Researcher: How does an antibody grip a mostly helical surface where leucines lie among glutamates, glutamines and a lysine? Nonpolar groups benefit from burial, while polar ones need compensation for the water they lose. The site belongs to a DUF1904 domain-containing protein from Gammaproteobacteria, and the binder is an antibody Fv.

The target sequence is: MPHIRCRGMQRELVAAISETLVEQLAELTQAPAAHFTIEYIPAEFIATRFGGQAYPFIELFWFDRGQEMQDKAAQLITSVVKATAGNDVDVAIVVQPLARTGYYDNGQHY

The starting Fv is: VH: QVQLQESGPGLVKPSETLSLTCTVSGFPILPAILHWVRQAPGKGLEWLGVIFAAGVTIYNTPFTSRLTISVDTSKNQFSLKLSSVTAADTAVYYCARSRDLAFDHWGQGTLVTVSS VL: EIVLTQSPDFQSVTPKEKVTITCRASQSIDEALHWYQQKPDQSPKLLIKHASELISGIPSRFSGSGSGTDFTLTINSLEAEDAATYYCQQAYEWPPTFGQGTKLEIK

Computed backbone of the complex, before any changes:
Amino acid sequence: MPHIRCRGMQRELVAAISETLVEQLAELTQAPAAHFTIEYIPAEFIATRFGGQAYPFIELFWFDRGQEMQDKAAQLITSVVKATAGNDVDVAIVVQPLARTGYYDNGQHY
Amino acid sequence: QVQLQESGPGLVKPSETLSLTCTVSGFPILPAILHWVRQAPGKGLEWLGVIFAAGVTIYNTPFTSRLTISVDTSKNQFSLKLSSVTAADTAVYYCARSRDLAFDHWGQGTLVTVSS
Amino acid sequence: EIVLTQSPDFQSVTPKEKVTITCRASQSIDEALHWYQQKPDQSPKLLIKHASELISGIPSRFSGSGSGTDFTLTINSLEAEDAATYYCQQAYEWPPTFGQGTKLEIK
Repeated sequence: MPHIRCRGMQRELVAAISETLVEQLAELTQAPAAHFTIEYIPAEFIATRFGGQAYPFIELFWFDRGQEMQDKAAQLITSVVKATAGNDVDVAIVVQPLARTGYYDNGQHY
Repeated sequence: QVQLQESGPGLVKPSETLSLTCTVSGFPILPAILHWVRQAPGKGLEWLGVIFAAGVTIYNTPFTSRLTISVDTSKNQFSLKLSSVTAADTAVYYCARSRDLAFDHWGQGTLVTVSS
Repeated sequence: EIVLTQSPDFQSVTPKEKVTITCRASQSIDEALHWYQQKPDQSPKLLIKHASELISGIPSRFSGSGSGTDFTLTINSLEAEDAATYYCQQAYEWPPTFGQGTKLEIK
């Protein structure tokens, strides 16, 4: 189920980090890599603290695993993005923890 | 071609810090997931901790106060420091890479003896 | 943490016979169970991942089965070089844990 949405990044950058990100997060969570989805979302940033310039903005949707694991996941995503995009790039991550009963697969929840 | 090799002193005095380095080659270190595992003489395998090459660590509970794992991506190395050692820390220390949640490559191991 | 109990601890075996080693988990771990071989003075070697997936380069006489709490490693026609200690390892949750080991010796 983990679903990752990437805005404010070039498509090529998202593609370049996708295998590493899935492998690292799957191992961190002890979950199958096949359960992960990464989306590239083209977005036009109208106003930012960088004069409207885009910056990596990432949403992680997953089943709630507690604050400690969430912190590790956010740090991991940040580091993987910076390793490819440049260490001085600001990265924002929003984590959306879900209850299992809030996710439906073919009409049935977990 | 994938290789991991442990290095460091084979003898450490009680109460001091055990320090080991693992040098990796044949794969990029940044996406790698790297572990330390030890084996006391004649005993089984004990997992110590992992570092994701982005610097995120998880340590086995008994070691959380004594263990530090770090990575130097520019040198293709990651390291272990275990403080306040006792004779119970005498073991062969392995570095290992995981993939698909399994330890698919191991170093040759290095024996560290804790003795006066 | 998840405890893995292997059986037997030790077995003396005859070449060409079928050998079965079991691993029991203290809770369900689905198929997140790996098997390793360790020969004397050597590093462990991954044999099987995810309970039943044979690793490339491992002889086909090795196989694995099971899910949940009960898992089996089978050597269908034992060879002399299979004398080693065998470990199971769970990858279901942190920390990963190992069974105590099963030592096989040739009669």

Modeller: Every structure and binding effect here is inferred by computation, not observed. Numbering is sequential along each chain, without an antibody scheme. Binder residues carry VH or VL, and each mutant is compared with the parent, the best design so far.

Researcher: What does VL Y92F do in CDR-L3?

Modeller: It is predicted to be tolerated, and the parent stays. Either ring only grazes target Q30, so the hydroxyl seems dispensable. VL W94 loses its contact with target L28 at no evident cost.

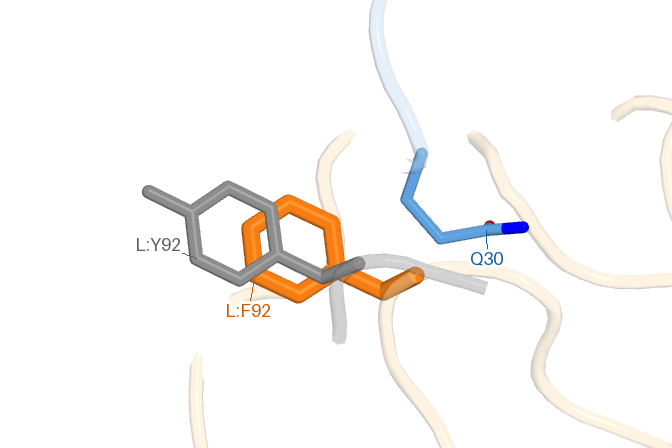
VL Y92F beside target Q30, with the old side chain gray, the new one orange and the target's residues blue. In every panel, a dashed line is a polar contact in that particular model; the discussion ignores those that don't recur across predictions.

Researcher: And VH R99F, in CDR-H3?

Modeller: Predicted binding is weaker. Arginine brushes target E27, whereas phenylalanine rests against target E23. Removing a positive charge near two glutamates may cost more than the new contact returns.

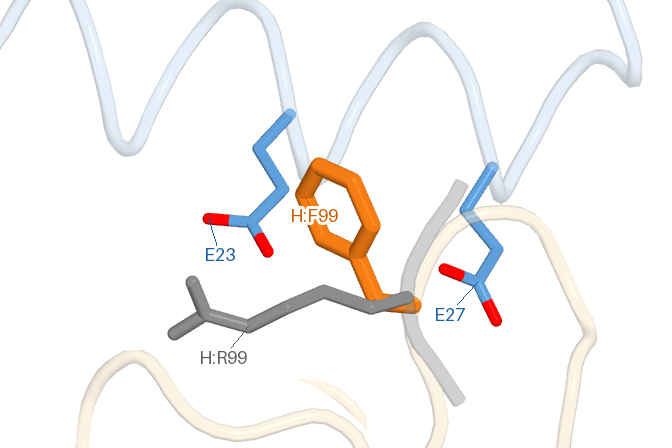
VH R99F with target E23 and E27.

Researcher: What about VH A54G, in CDR-H2?

Modeller: The modelled interaction gets stronger, and this mutant becomes the parent. Alanine hardly reaches target L76 and S79, while the glycine backbone hydrogen-bonds to S79. VH A53 also gains contact with target Q24, though VL W94 loses target L28. Dropping the methyl group may let the loop settle closer to the helix.

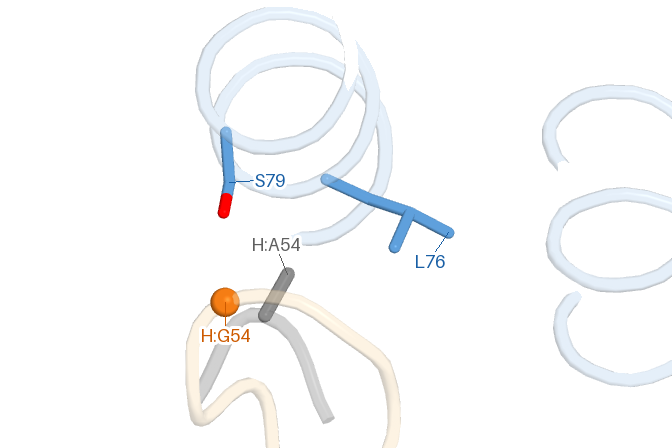
VH A54G with target L76 and S79.

Researcher: How does VL Y92T fare?

Modeller: Predicted binding is about the same, so tyrosine stays. Threonine skims target Q30 just as the ring does, suggesting that this position needs no aromatic group.

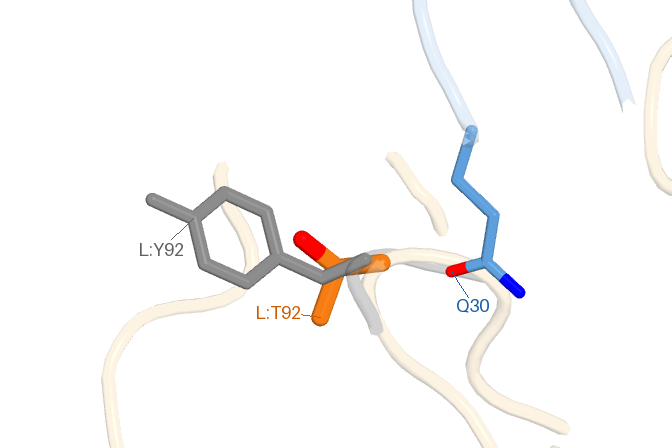
VL Y92T with target Q30.

Researcher: What happens with VH V56T, in CDR-H2?

Modeller: It is predicted to be very damaging. Valine sits against target K72, Q75 and L76, and threonine keeps only K72. The shapes are similar, so burying a hydroxyl in place of a methyl is the likely problem. Elsewhere, VH L30 meets target A83 and VL W94 meets target E27, while VH A53 loses its packing against target Q24.

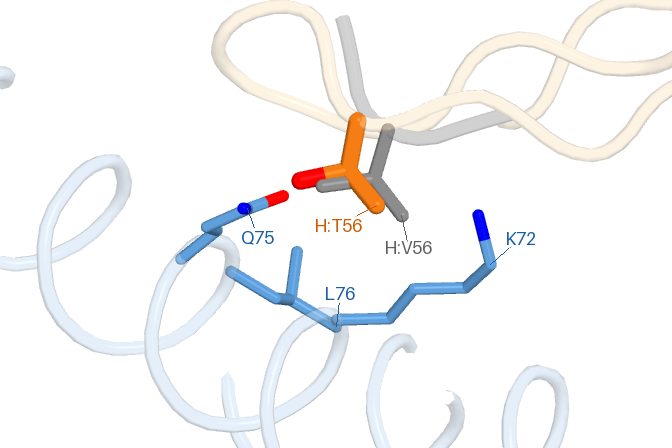
VH V56T with target K72, Q75 and L76.

Researcher: And VL W94Y, in CDR-L3?

Modeller: The modelled interaction is essentially unchanged, and tryptophan is retained. Both rings lie against target Q30. Tryptophan hydrogen-bonds to the target backbone at L28 and tyrosine at E27, so one bond plausibly substitutes for the other. VH A53 again loses its packing against target Q24.

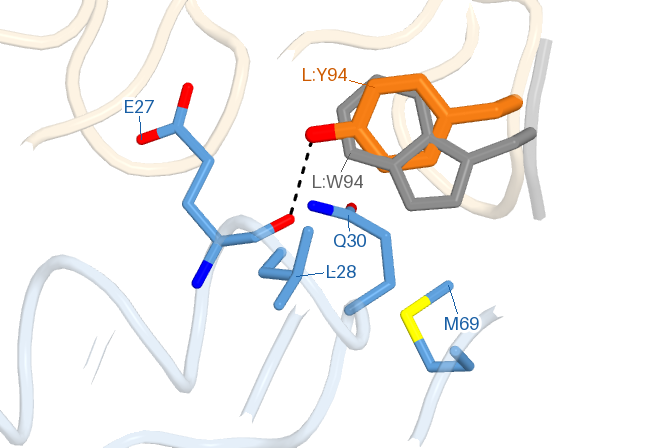
VL W94Y with target E27, L28, Q30 and M69.

Researcher: What does VH F52K do in CDR-H2?

Modeller: Predicted binding is far weaker. Phenylalanine covers target E27, L28 and L76. The mutant has no reliable placement, so its contacts are unknown, but a charged amine probably makes a poor partner for two leucines.

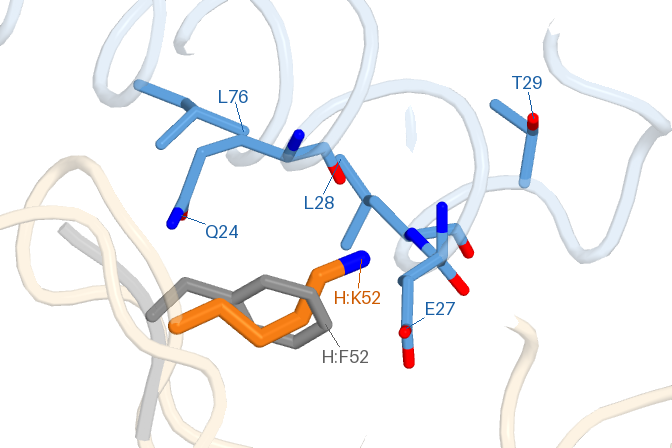
VH F52K laid onto the parent's pose, with target residues including E27, L28 and L76.

Researcher: How about VL E93D, in CDR-L3?

Modeller: This is predicted to be tolerated, without displacing the parent. The backbone hydrogen bond to target Q30 fades to a glancing contact, and VH L101 also loses its packing there. Neither interaction appears decisive.

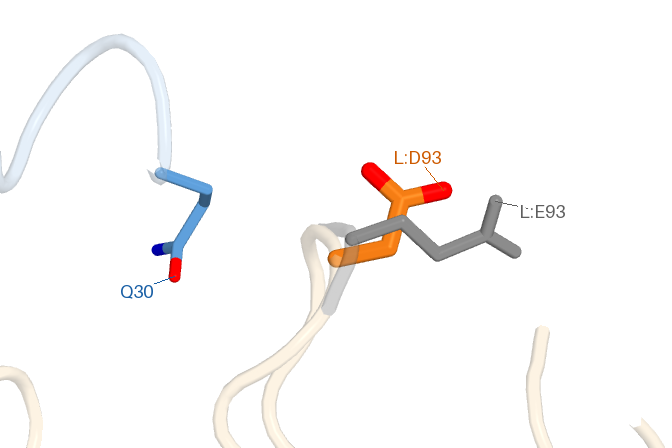
VL E93D with target Q30.

Researcher: What comes of VH I33K, in CDR-H1?

Modeller: The modelled interaction gets much weaker. Isoleucine rests on target Q24 and E27. Lysine keeps the E27 contact and forms salt bridges with target E23 and E27, but loses Q24. Those ion pairs may not repay the cost of dehydrating the charges and giving up a snug fit.

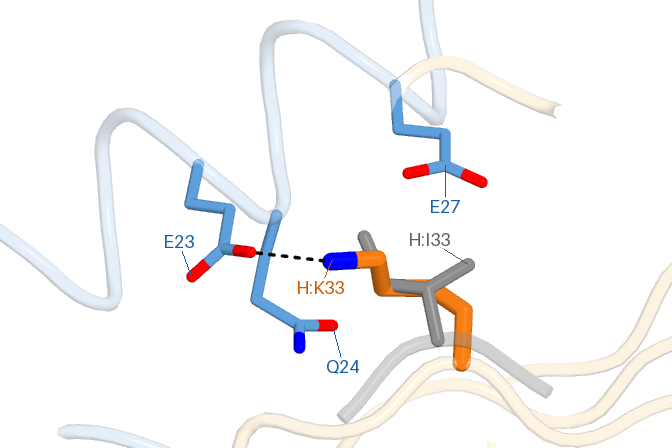
VH I33K with target E23, Q24 and E27.

Researcher: And VH F52R?

Modeller: It is predicted to be severely damaging. The ring that contacts target E27, L28 and L76 is gone, and the complex cannot be modelled with confidence. As with lysine, a flexible cation seems ill suited to this nonpolar patch.

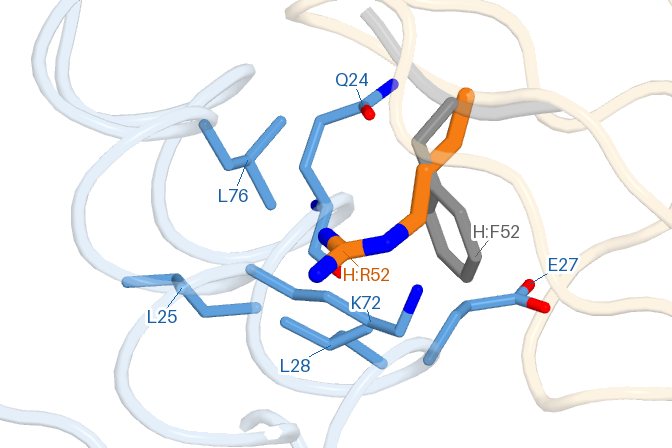
VH F52R laid onto the parent's pose, with target residues including E27, L28 and L76.

Researcher: What about VH I33Q?

Modeller: Predicted binding is much weaker. Glutamine holds on to target E27 but loses isoleucine's contact with target Q24. Since it is neutral, charge alone is unlikely to explain this position, and compact nonpolar shape may matter more.

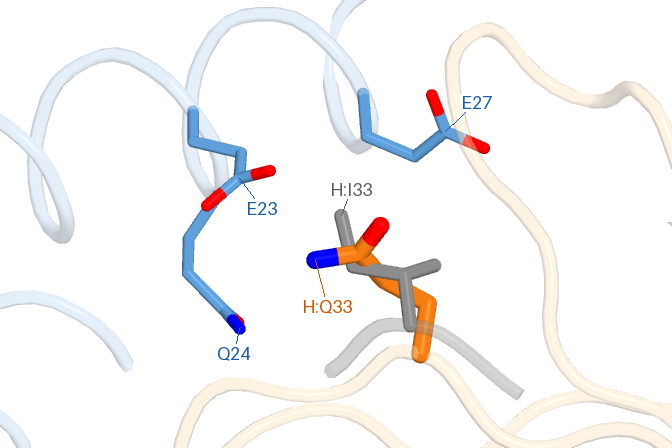
VH I33Q with target E23, Q24 and E27.

Researcher: How does VH L101F fare in CDR-H3?

Modeller: It is predicted to be advantageous, and it joins VH A54G in the parent. Leucine contacts target Q30 and makes a backbone hydrogen bond to target E27. Phenylalanine keeps both and adds packing against target A26 and E27, so the broader ring probably covers the end of this helix more fully.

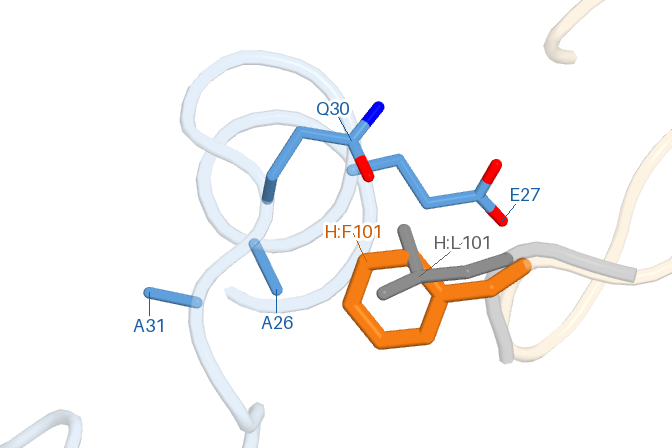
VH L101F with target A26, E27, Q30 and A31.

Researcher: What happens with VH I33G?

Modeller: The modelled interaction becomes far weaker. Isoleucine's packing against target Q24 and E27 shrinks to a faint touch on Q24, probably leaving a gap. New contacts from VH F101 to target A31 and from VL W94 to target L28 do not compensate.

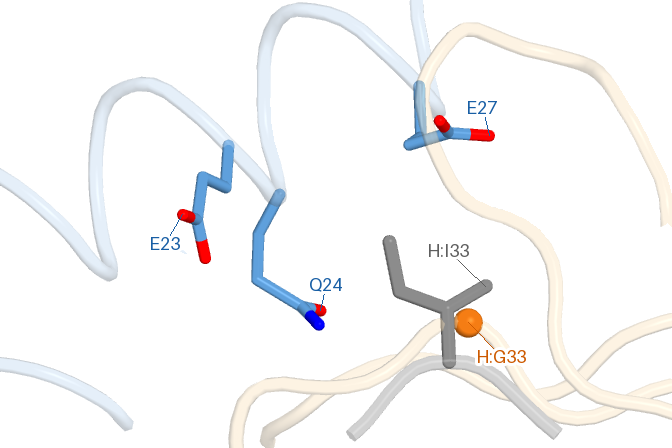
VH I33G with target E23, Q24 and E27.

Researcher: And VL W94I?

Modeller: That mutation is predicted to be highly damaging. Isoleucine still meets target Q30 but cannot supply tryptophan's hydrogen bond to the target L28 backbone. Given the tyrosine result, the position seems to favor an aromatic hydrogen-bond donor, although these mutants do not separate the ring's contribution from the bond's.

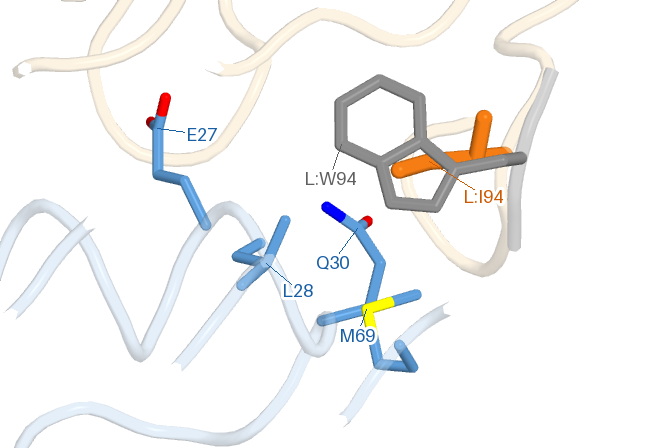
VL W94I with target E27, L28, Q30 and M69.

Researcher: What does VL D30E do in CDR-L1?

Modeller: Predicted binding holds steady, and the parent is kept. Neither side chain makes a lasting contact with the target, and the charge is conserved.

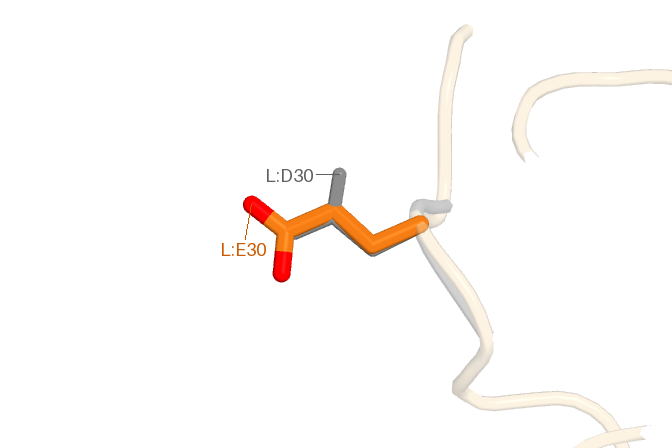
VL D30E, with no target residue near enough to draw.

Researcher: How about VH I33T?

Modeller: Predicted binding is weaker. Threonine keeps the contact with target E27 and trades packing against target Q24 for a hydrogen bond. VH F101 also reaches target A31, and VL E93 and VL W94 gain backbone hydrogen bonds to target Q30. The loss is milder than with lysine, glutamine or glycine, perhaps because threonine branches like isoleucine while offering less nonpolar surface.

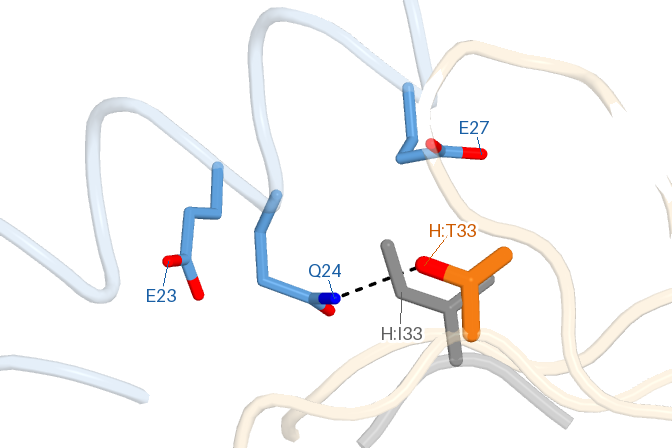
VH I33T with target E23, Q24 and E27.

Researcher: And VH A53F, in CDR-H2?

Modeller: The modelled interaction gets stronger, and the mutation is kept. Alanine offers a backbone hydrogen bond to target Q24. Phenylalanine preserves it and spreads across target T20, Q24, S79, V80 and A83. Bridging the two helical stretches apparently outweighs losing the VH P31 contact with target T20 and the VH G54 hydrogen bond to target S79.

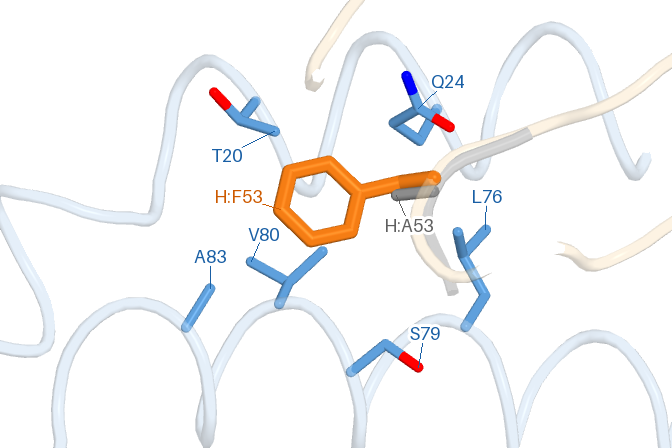
VH A53F with target T20, Q24, L76, S79, V80 and A83.

Researcher: Which design ranks highest overall?

Modeller: The one carrying VH A53F, A54G and L101F, with VL unchanged. Its predicted binding is far stronger than the starting design's, and its interface is modelled with confidence.

Its sequence is: VH: QVQLQESGPGLVKPSETLSLTCTVSGFPILPAILHWVRQAPGKGLEWLGVIFFGGVTIYNTPFTSRLTISVDTSKNQFSLKLSSVTAADTAVYYCARSRDFAFDHWGQGTLVTVSS VL: EIVLTQSPDFQSVTPKEKVTITCRASQSIDEALHWYQQKPDQSPKLLIKHASELISGIPSRFSGSGSGTDFTLTINSLEAEDAATYYCQQAYEWPPTFGQGTKLEIK

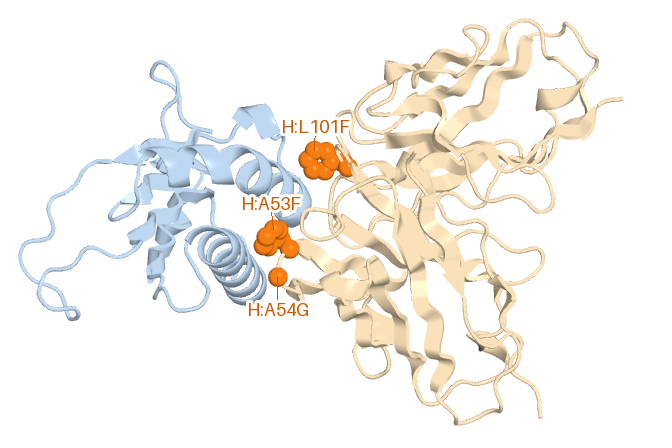
The whole final complex, with the target pale blue, the binder pale orange and the side chains that differ from the start as orange spheres.

Researcher: So what does this target want from a binder?

Modeller: The predictions favor nonpolar side chains fitted against the helices, even over polar residues. Aromatic rings suit three VH sites: F52 on target E27 and L28, F53 between target Q24 and V80, and F101 on target A26, E27 and Q30. Branched aliphatic residues suit two more: VH I33 on target Q24 and E27, and VH V56 on target K72, Q75 and L76. Glycine is preferred to alanine at VH 54, though that comparison predates VH F53. VL 94 favors tryptophan or tyrosine, each able to hydrogen-bond to the target backbone.

Around these, the model retains hydrogen bonds from VH P31 to target Q24, VH T57 to target K72, and VH S98 and D100 to target E27, whose individual worth is untested. VL 30, 92 and 93 accept the substitutions tried. The predictions argue against a cation at VH 52, a polar residue or glycine at VH 33, threonine at VH 56, phenylalanine at VH 99 and isoleucine at VL 94. At VH 33 especially, they favor keeping close nonpolar packing over trading it for a salt bridge or hydrogen bond.